The target is a UspA domain-containing protein from Physcomitrium patens.

Target sequence: MDMAPIPEDAEMAARTVTLPHETLQTCRHGRNILIAIDHGPDSRRAFEWALFNLVRMADTIHLVHVLPANLNQDDASVIMQATEVLFDKLQKEAYEVAMVKTERHIIEGDPGKVLSHESARLEPAAVVMGCRGRSLVKSMLLGSVSEYCTRHCLCPVIIVPHKVLNIGGDGI

Starting minibinder sequence: MSKLAKLLKRGDAESRKLIEEFARKLIRVWRKYYDINSEEIIKARLKAYDQLIEFIKDEEEIDRIVKEVLNE

This is the structural model for those sequences.
């Protein structure tokens, strides 16, 4: 998904708010932070953790959701709409909490392979994810996606456990 | 803006019915393509959508919707 409008120079984010102002204040290049997002609570906790503990104002959060293969048109429409609503909320929160911009990526494929390929492409400072996604086994410490990413990503992989973000109550 | 996003902004009784119908479709997609069939996991996923939870009203309605879809 291309978020850039019509820049004079497409290589820079001249398309966005106050980039000159932000550059004058920080004098630093922003990092890419890749956060794997599914529709479950573990990825939401991972996103919240990253917002409060990892990201900086000049960074860009890359929200990546991986779609399963072979969705028919009606089912794809359902999951796409749900994903966009979730991304709208996360983008708003990222801006309100940390003044950090986001980029959205919805990519079909195998989650581990997609995330590894995106991490090679974006060269993020870190890949952030929850510890479980689709697992029915509550005793399983790591999901297959997080296990794959720790073996194949060339950048730090931060796996946020279920209990780390018990900020307002029970994590259930 | 997607159809769901527009429905969530309207907030009237008809939009609530459509949002409930959408939640049922979403559960069916999760079951079919994501192999998610646990009542607990499905409820947790739905709760990630604060606005959808608001329109469905309460935990008993969410529980009913999930159980109905799981028994189809």
């Amino acid at each position: 998904m291309d978020m850039a409008p019509i820049p004079e120079d497409a290589e820079m984010a001249a398309r966005t708010v106050t980039l000159p102002h932000e550059t004058l204040q920080t004098c630093r290049h922003g990092r890419n932070i890749l956060i794997a997002i599914d529709h479950g609570p573990d990825s939401r906790r991972a996103f919240e953790w990253a917002l409060f503990n990892l990201v900086r104002m000049a960074d860009t959060i890359h929200l990546v959701h991986v779609l399963p293969a072979n969705l028919n048109q009606d089912d794809a429409s359902v999951i796409m709409q749900a994903t966009e609503v979730l991304f709208d909320k996360l983008q708003k929160e990222a801006y309100e909490v940390a003044m950090v911009k986001t980029e959205r990526h919805i990519i079909e494929g195998d989650p581990g392979k997609v995330l590894s390929h995106e991490s090679a492409r974006l060269e993020p400072a870190a890949v952030v994810m929850g510890c479980r996604g689709r697992s029915l086994v509550k005793s399983m410490l790591l999901g297959s996606v997080s296990e794959y990413c720790t073996r194949h990503c060339l950048c730090p992989v931060i796996i946020v456990p279920h209990k780390v973000l018990n900020i307002g109550g029970d994590g259930i | 803006m997607s159809k769901l996003a527009k429905l969530l902004k309207r907030g009237d009784a008809e939009s609530r019915k459509l949002i409930e119908e959408f939640a049922r479709k979403l559960i069916r997609v999760w079951r079919k393509y994501y192999d998610i069939n646990s009542e607990e996991i499905i409820k947790a996923r739905l709760k990630a959508y604060d606005q959808l939870i608001e329109f469905i009203k309460d935990e008993e309605e969410i529980d009913r919707i999930v159980k109905e879809v799981l028994n189809e």

All structures and binding effects described here are computed, not measured.

## Variant 1: positions 2 and 45

Ser2Asn + Arg45Tyr is a probable improvement in binding. Binder Asn2 hydrogen-bonds to target Glu84 and the Gln81 backbone, which serine only brushes, and binder Lys3 gains a backbone bond to Gln81. Tyr45 trades arginine's salt bridge with target Asp38 for a hydrogen bond, and its ring extends the packing from His39 to Gly40 and Pro41. Either mutation could be responsible, and both enter the running best.

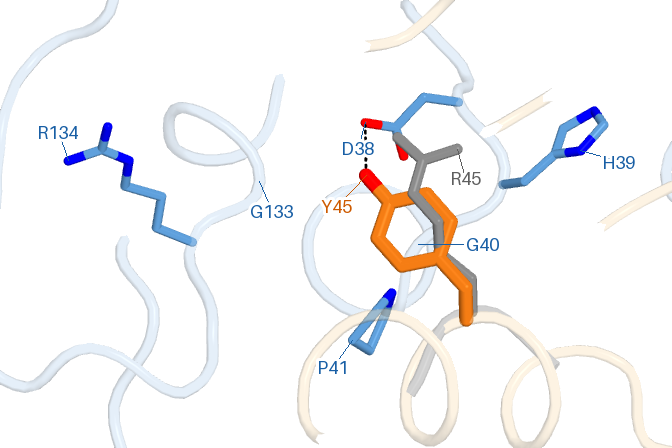
Arg45Tyr near target Asp38, His39, Gly40 and Pro41, with the old side chain gray, the new one orange and the target's residues blue. Only one of the repeated predictions is pictured each time, with dashes for its possible hydrogen bonds; a bond that most other predictions lack is treated as absent in the text.

## Variant 2: positions 44 and 45

The Ala44Lys + Tyr45Leu variant's predicted affinity decreases. Lys44 loses alanine's packing on target Pro41. Leu45, with neither ring nor hydroxyl, gives up the bond to target Asp38 and only grazes His39 through Pro41. Both losses plausibly loosen this patch.

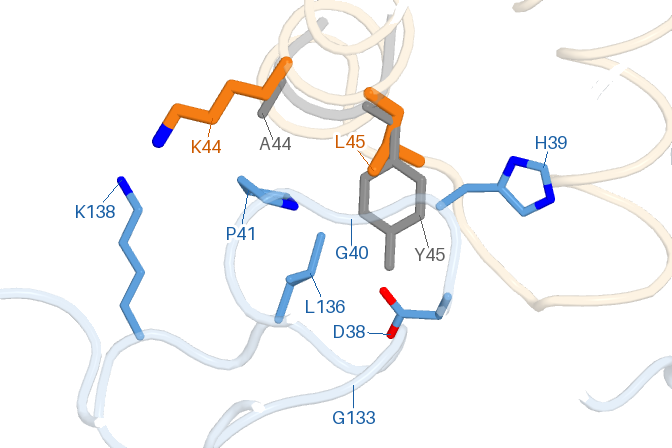
Tyr45Leu and Ala44Lys near target Asp38, His39, Gly40 and Pro41.

## Variant 3: positions 41 and 51

Applied to the running best, Ile41Val + Gln51Ala is predicted to be binding-neutral. Both positions meet the target only lightly before and after, so shortening them probably sacrifices little, although binder Asp50 loses its salt bridge to target Lys89. The running best is unchanged.

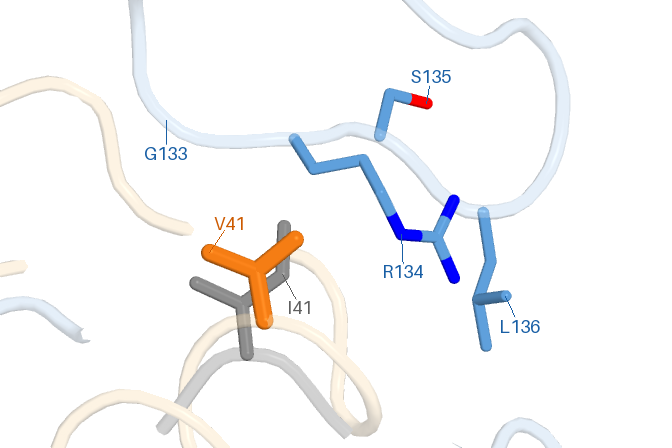
Ile41Val near target Arg134, Ser135 and Leu136.

## Variant 4: positions 2 and 4

For modelled binding, Asn2Ser + Leu4Ala is detrimental. Ser2 lacks asparagine's bonds to target Gln81 and Glu84, while Ala4 gives up leucine's packing on Gln81 and Val85. Binder Lys3 and Leu8 lose contacts too, suggesting that the start of the first helix loses its anchorage.

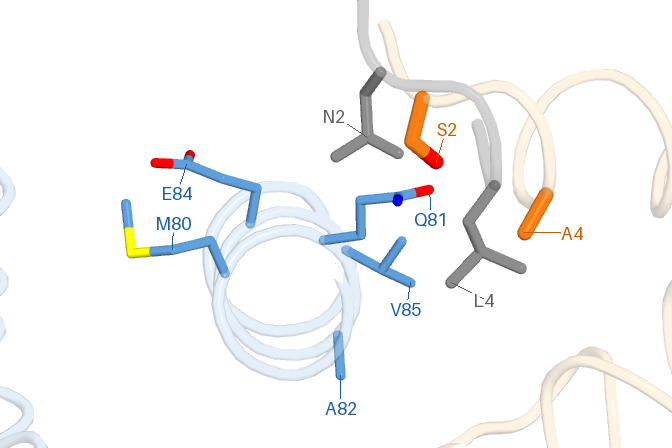
Asn2Ser and Leu4Ala near target Gln81, Glu84 and Val85.

## Variant 5: positions 4 and 25

Leu4Ile + Lys25Arg probably impairs binding. Ile4 keeps leucine's contacts with target Gln81 and Val85, and Arg25 lies against target Val78 as lysine does. Binder Tyr49 loses its bond to the target Ala82 backbone, but the mutated residues' own contacts do not explain the decline.

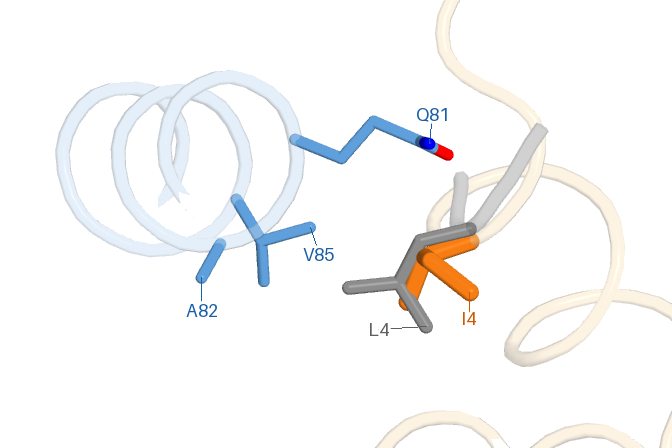
Leu4Ile near target Gln81, Ala82 and Val85.

## Variant 6: positions 3 and 26

Computed affinity falls with Lys3Met + Leu26Phe. Position 3 bonds to target Gln81 through its backbone, which methionine preserves. In the second helix, Phe26 adds target His39 and Ile79 to leucine's partners, Val78 and Ala82. The larger ring may crowd the site, so wider contact need not mean better fit.

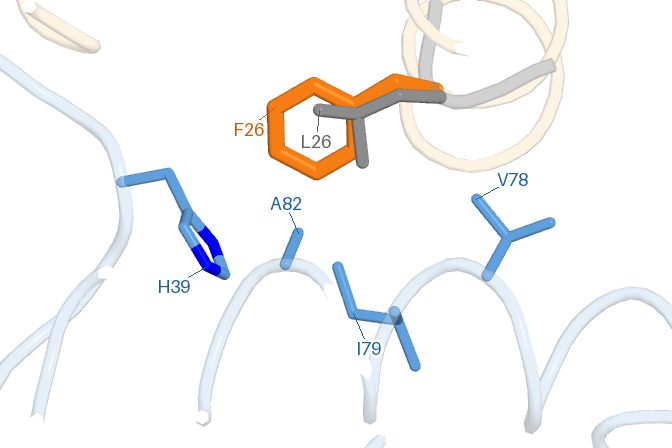
Leu26Phe near target His39, Val78, Ile79 and Ala82.

## Variant 7: positions 33 and 49

Applied to the running best, Tyr33Ser + Tyr49Lys is computed to be binding-neutral. Ser33 retains target Pro68 but loses tyrosine's packing on Leu71 and bonds to Asn72 and Asp75. Lys49 still bonds to the target Ala82 backbone and now lies against His39. Either Tyr33 matters less than it appears to, or Lys49 compensates. Neither mutation is kept.

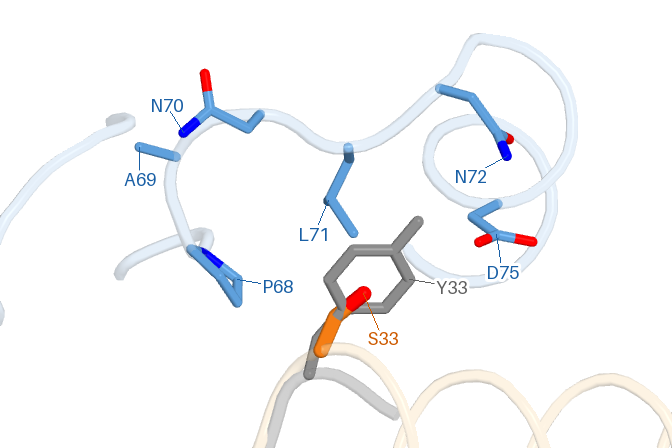
Tyr33Ser near target Pro68, Leu71, Asn72 and Asp75.

## Variant 8: positions 44 and 49

For predicted binding, Ala44Glu + Tyr49His is beneficial. Glu44 packs on target Pro41, as alanine does. His49, in a binder loop, gives up tyrosine's contact with target Leu86 and bond to the Ala82 backbone, instead hydrogen-bonding to His39 and nestling against His39 and Ala82. The smaller polar ring may fit better, though its effect is not isolated. Both mutations join the running best.

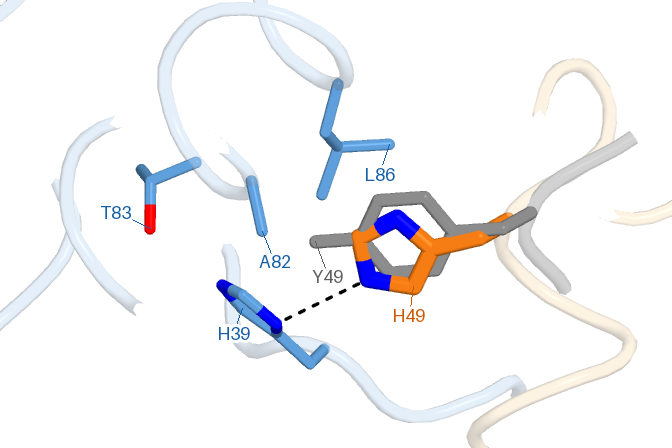
Tyr49His near target His39, Ala82 and Leu86.

## Variant 9: positions 4 and 44

Leu4Tyr + Glu44Tyr is probably a wash for binding. Tyr4 keeps leucine's contacts and adds target Ala82, while Tyr44 keeps target Pro41 and bonds to Asp42. Losses elsewhere, including binder Tyr45's packing on Pro41, may offset these gains. The running best stands.

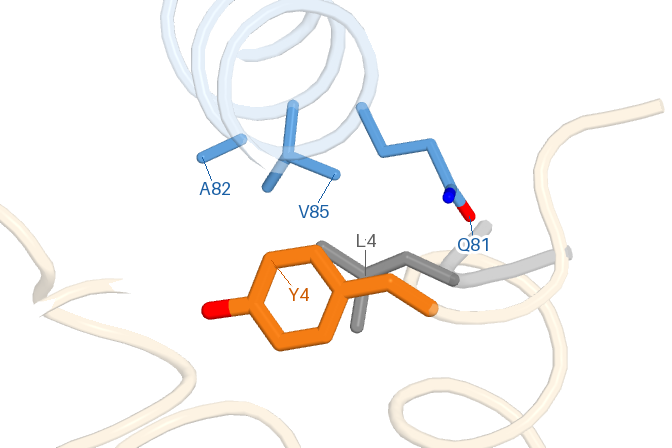
Leu4Tyr near target Gln81, Ala82 and Val85.

## Variant 10: positions 26 and 44

The Leu26Phe + Glu44Gln variant's modelled affinity decreases. Gln44 preserves the contact with target Pro41 but removes a charge. Phe26 again spreads onto target His39 and Ile79, and binder Trp30 loses its bond to His39. A second decline with Phe26, alongside a different mutation, strengthens the suspicion of crowding.

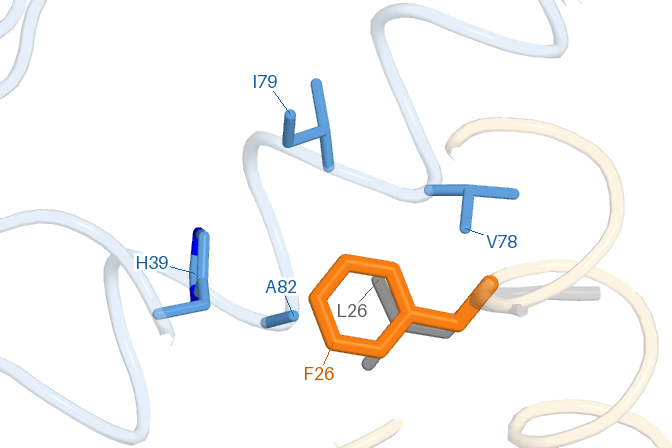
Leu26Phe near target His39, Val78, Ile79 and Ala82.

## Variant 11: positions 40 and 45

Applied to the running best, Glu40Phe + Tyr45Ile is expected to disfavor binding. Neither residue at position 40 engages the target consistently. Ile45 retains target His39 but leaves Gly40 and Pro41, and binder Glu44 also loses Pro41. As with leucine, a branched side chain seems a poor substitute for the flat ring.

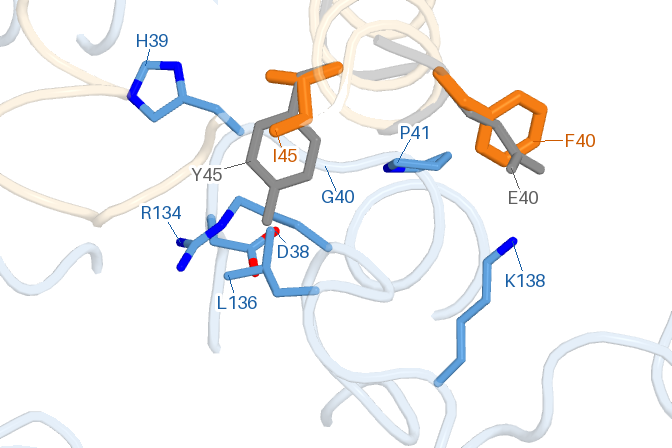
Tyr45Ile and Glu40Phe near target His39, Gly40, Pro41 and Lys138.

## Variant 12: positions 41 and 49

For computed binding, Ile41Ser + His49Val is neutral. Position 41 has no lasting target contact either way. Val49 cannot hydrogen-bond to target His39 but packs against it and Leu86, while binder Leu52 gains target Leu86, Lys89 and Leu90. Hydrophobic packing may replace the polar interaction. The variant is not adopted.

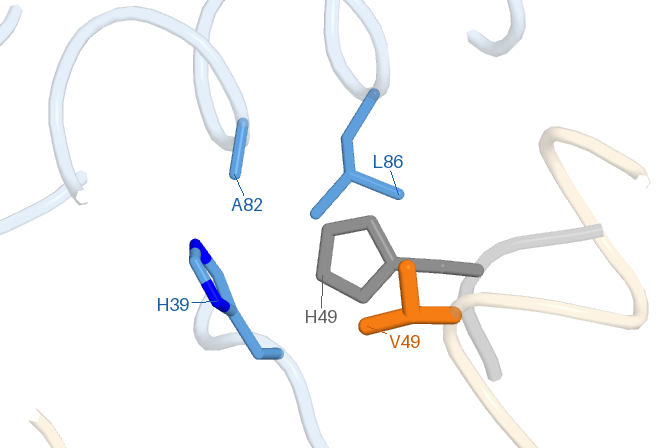
His49Val near target His39, Ala82 and Leu86.

## Variant 13: positions 36 and 45

Ile36Leu + Tyr45His probably leaves binding as it is. Leu36, in a binder loop, gains a contact with target Leu136. His45 loses target Pro41 but still covers His39 and Gly40, consistent with a flat ring suiting this loop, although Leu36 could mask a cost. Neither mutation is carried forward.

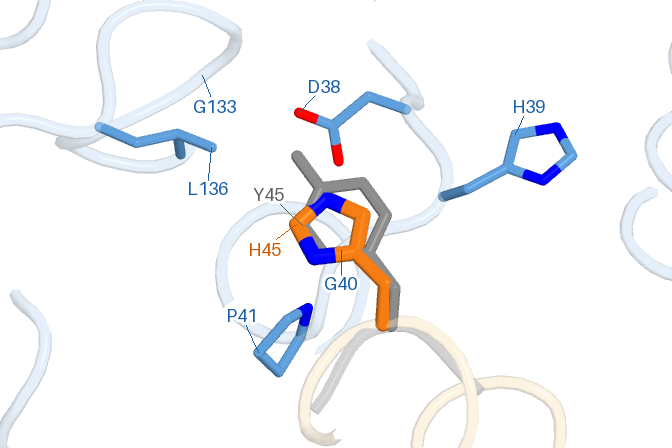
Tyr45His near target His39, Gly40 and Pro41.

## Variant 14: positions 26 and 45

Predicted affinity drops sharply with Leu26Asp + Tyr45Phe. No reliable bound arrangement emerges, so new contacts cannot be read. Phe45 removes only a hydroxyl, whereas Asp26 puts a charge where leucine meets nonpolar target Val78 and Ala82. The cost of burying that charge is the likelier cause.

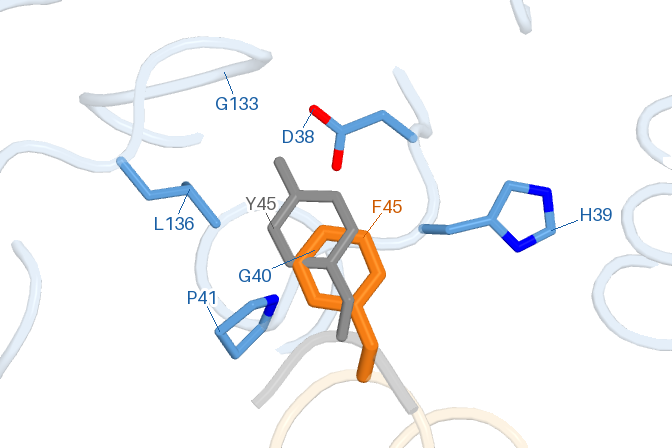
Tyr45Phe near target Asp38, His39, Gly40 and Pro41.

## Variant 15: positions 25 and 44

Applied to the running best, Lys25Trp + Glu44Tyr strongly disfavors modelled binding, and the binder's placement becomes uncertain. The original residues rest on target Val78 and Pro41, respectively. Because Tyr44 is tolerated in variant 9, suspicion falls on Trp25, whose rigid bulk may not fit where flexible lysine does.

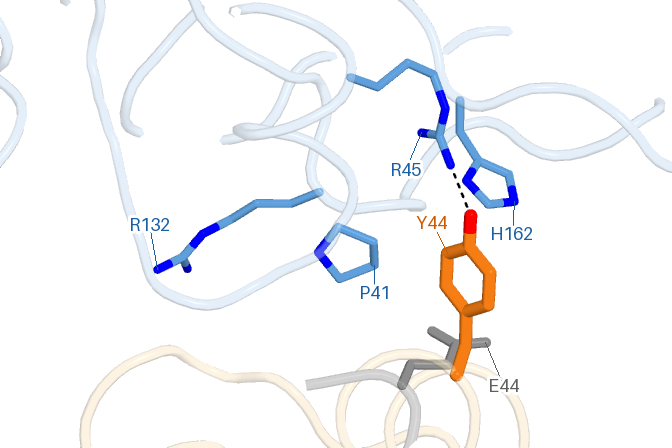
Glu44Tyr near target Pro41, Arg45, Arg132 and His162.

## Variant 16: positions 4 and 45

For predicted binding, Leu4Thr + Tyr45Glu is detrimental. Glu45 leaves target Pro41 but gains a salt bridge to target Arg44 and a bond to the Gly40 backbone. The binder shifts, however: Thr4 loses leucine's hold on target Gln81 and Val85, and binder Asn2 detaches. The new polar contacts apparently cannot repay these losses.

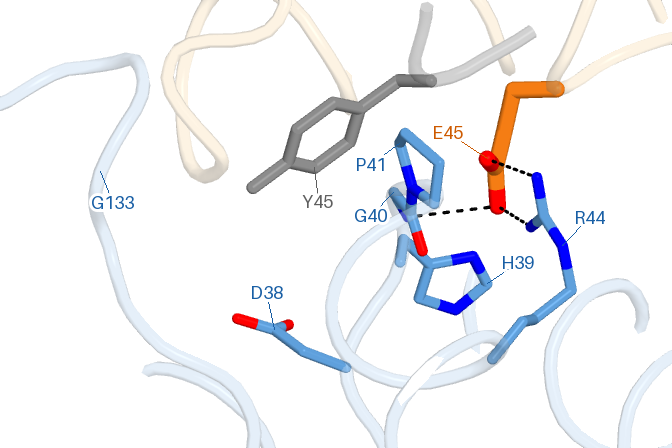
Tyr45Glu near target His39, Gly40, Pro41 and Arg44.

## Variant 17: positions 4 and 5

Leu4Met + Ala5Gly is a probable impairment of binding. Met4 keeps leucine's contacts with target Gln81 and Val85, and position 5 still only skims Val85. Binder Lys3 loses its backbone bond to Gln81, perhaps because glycine, a poor helix former, loosens the first helix.

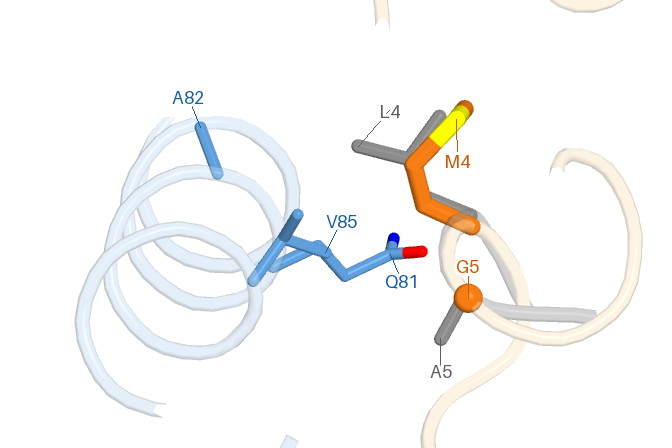
Leu4Met and Ala5Gly near target Gln81, Ala82 and Val85.

## Variant 18: positions 2 and 44

The Asn2Ile + Glu44Trp variant's computed affinity decreases. Trp44 reaches beyond target Pro41 to Leu136, His162 and Ile172. Nonpolar Ile2, however, cannot reproduce asparagine's bonds to target Gln81 and Glu84, and binder Lys3 loses its bond too. The lost polar network may outweigh the added packing.

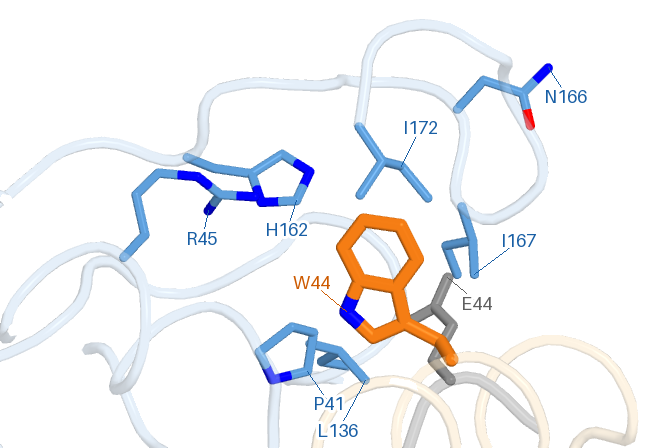
Glu44Trp near target Pro41, Leu136, His162 and Ile172.

## What the predictions favor

The best design overall is variant 8, carrying Ser2Asn + Ala44Glu + Arg45Tyr + Tyr49His. Its interface is modelled with confidence, and its predicted binding is far better than the starting design's.

Final sequence: MNKLAKLLKRGDAESRKLIEEFARKLIRVWRKYYDINSEEIIKEYLKAHDQLIEFIKDEEEIDRIVKEVLNE

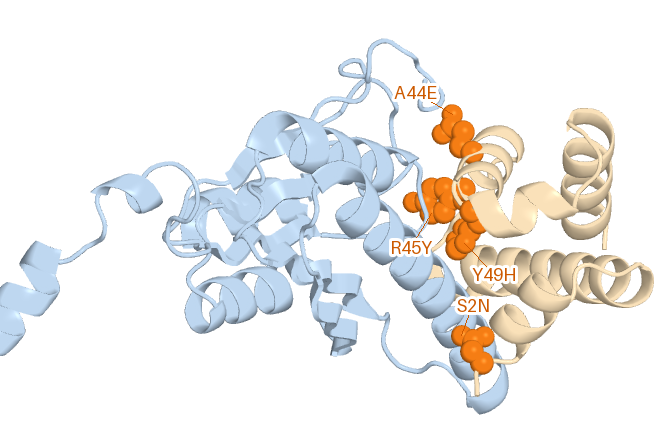
The final complex, with the target pale blue, the binder pale orange and side chains that differ from the start as orange spheres.

Along the target helix from Asp75 to Val85, the predictions favor well-fitted nonpolar packing bordered by hydrogen bonds. Binder Leu4, Leu8, Phe22, Leu26 and Val29 supply the packing, with slender Lys25 against target Val78 and Asn2 bonding to target Gln81 and Glu84. Tyrosine appears tolerable at position 4. Binder Lys32 pairs with target Asp75, and Trp30 and Tyr34 engage target His39 and His65, respectively, though these positions are untested.

At the target loop from His39 to Pro41, they favor a flat ring at binder position 45, tyrosine or perhaps histidine. Histidine suits position 49, where valine also seems acceptable. Position 44 accommodates glutamate or tyrosine against target Pro41, and position 41 appears permissive.

The predictions argue against charge or extra bulk at binder position 26, tryptophan at 25, small residues at 4, glycine at 5, branched aliphatic residues at 45, and giving up Asn2. Because every variant pairs mutations, these preferences remain inferences.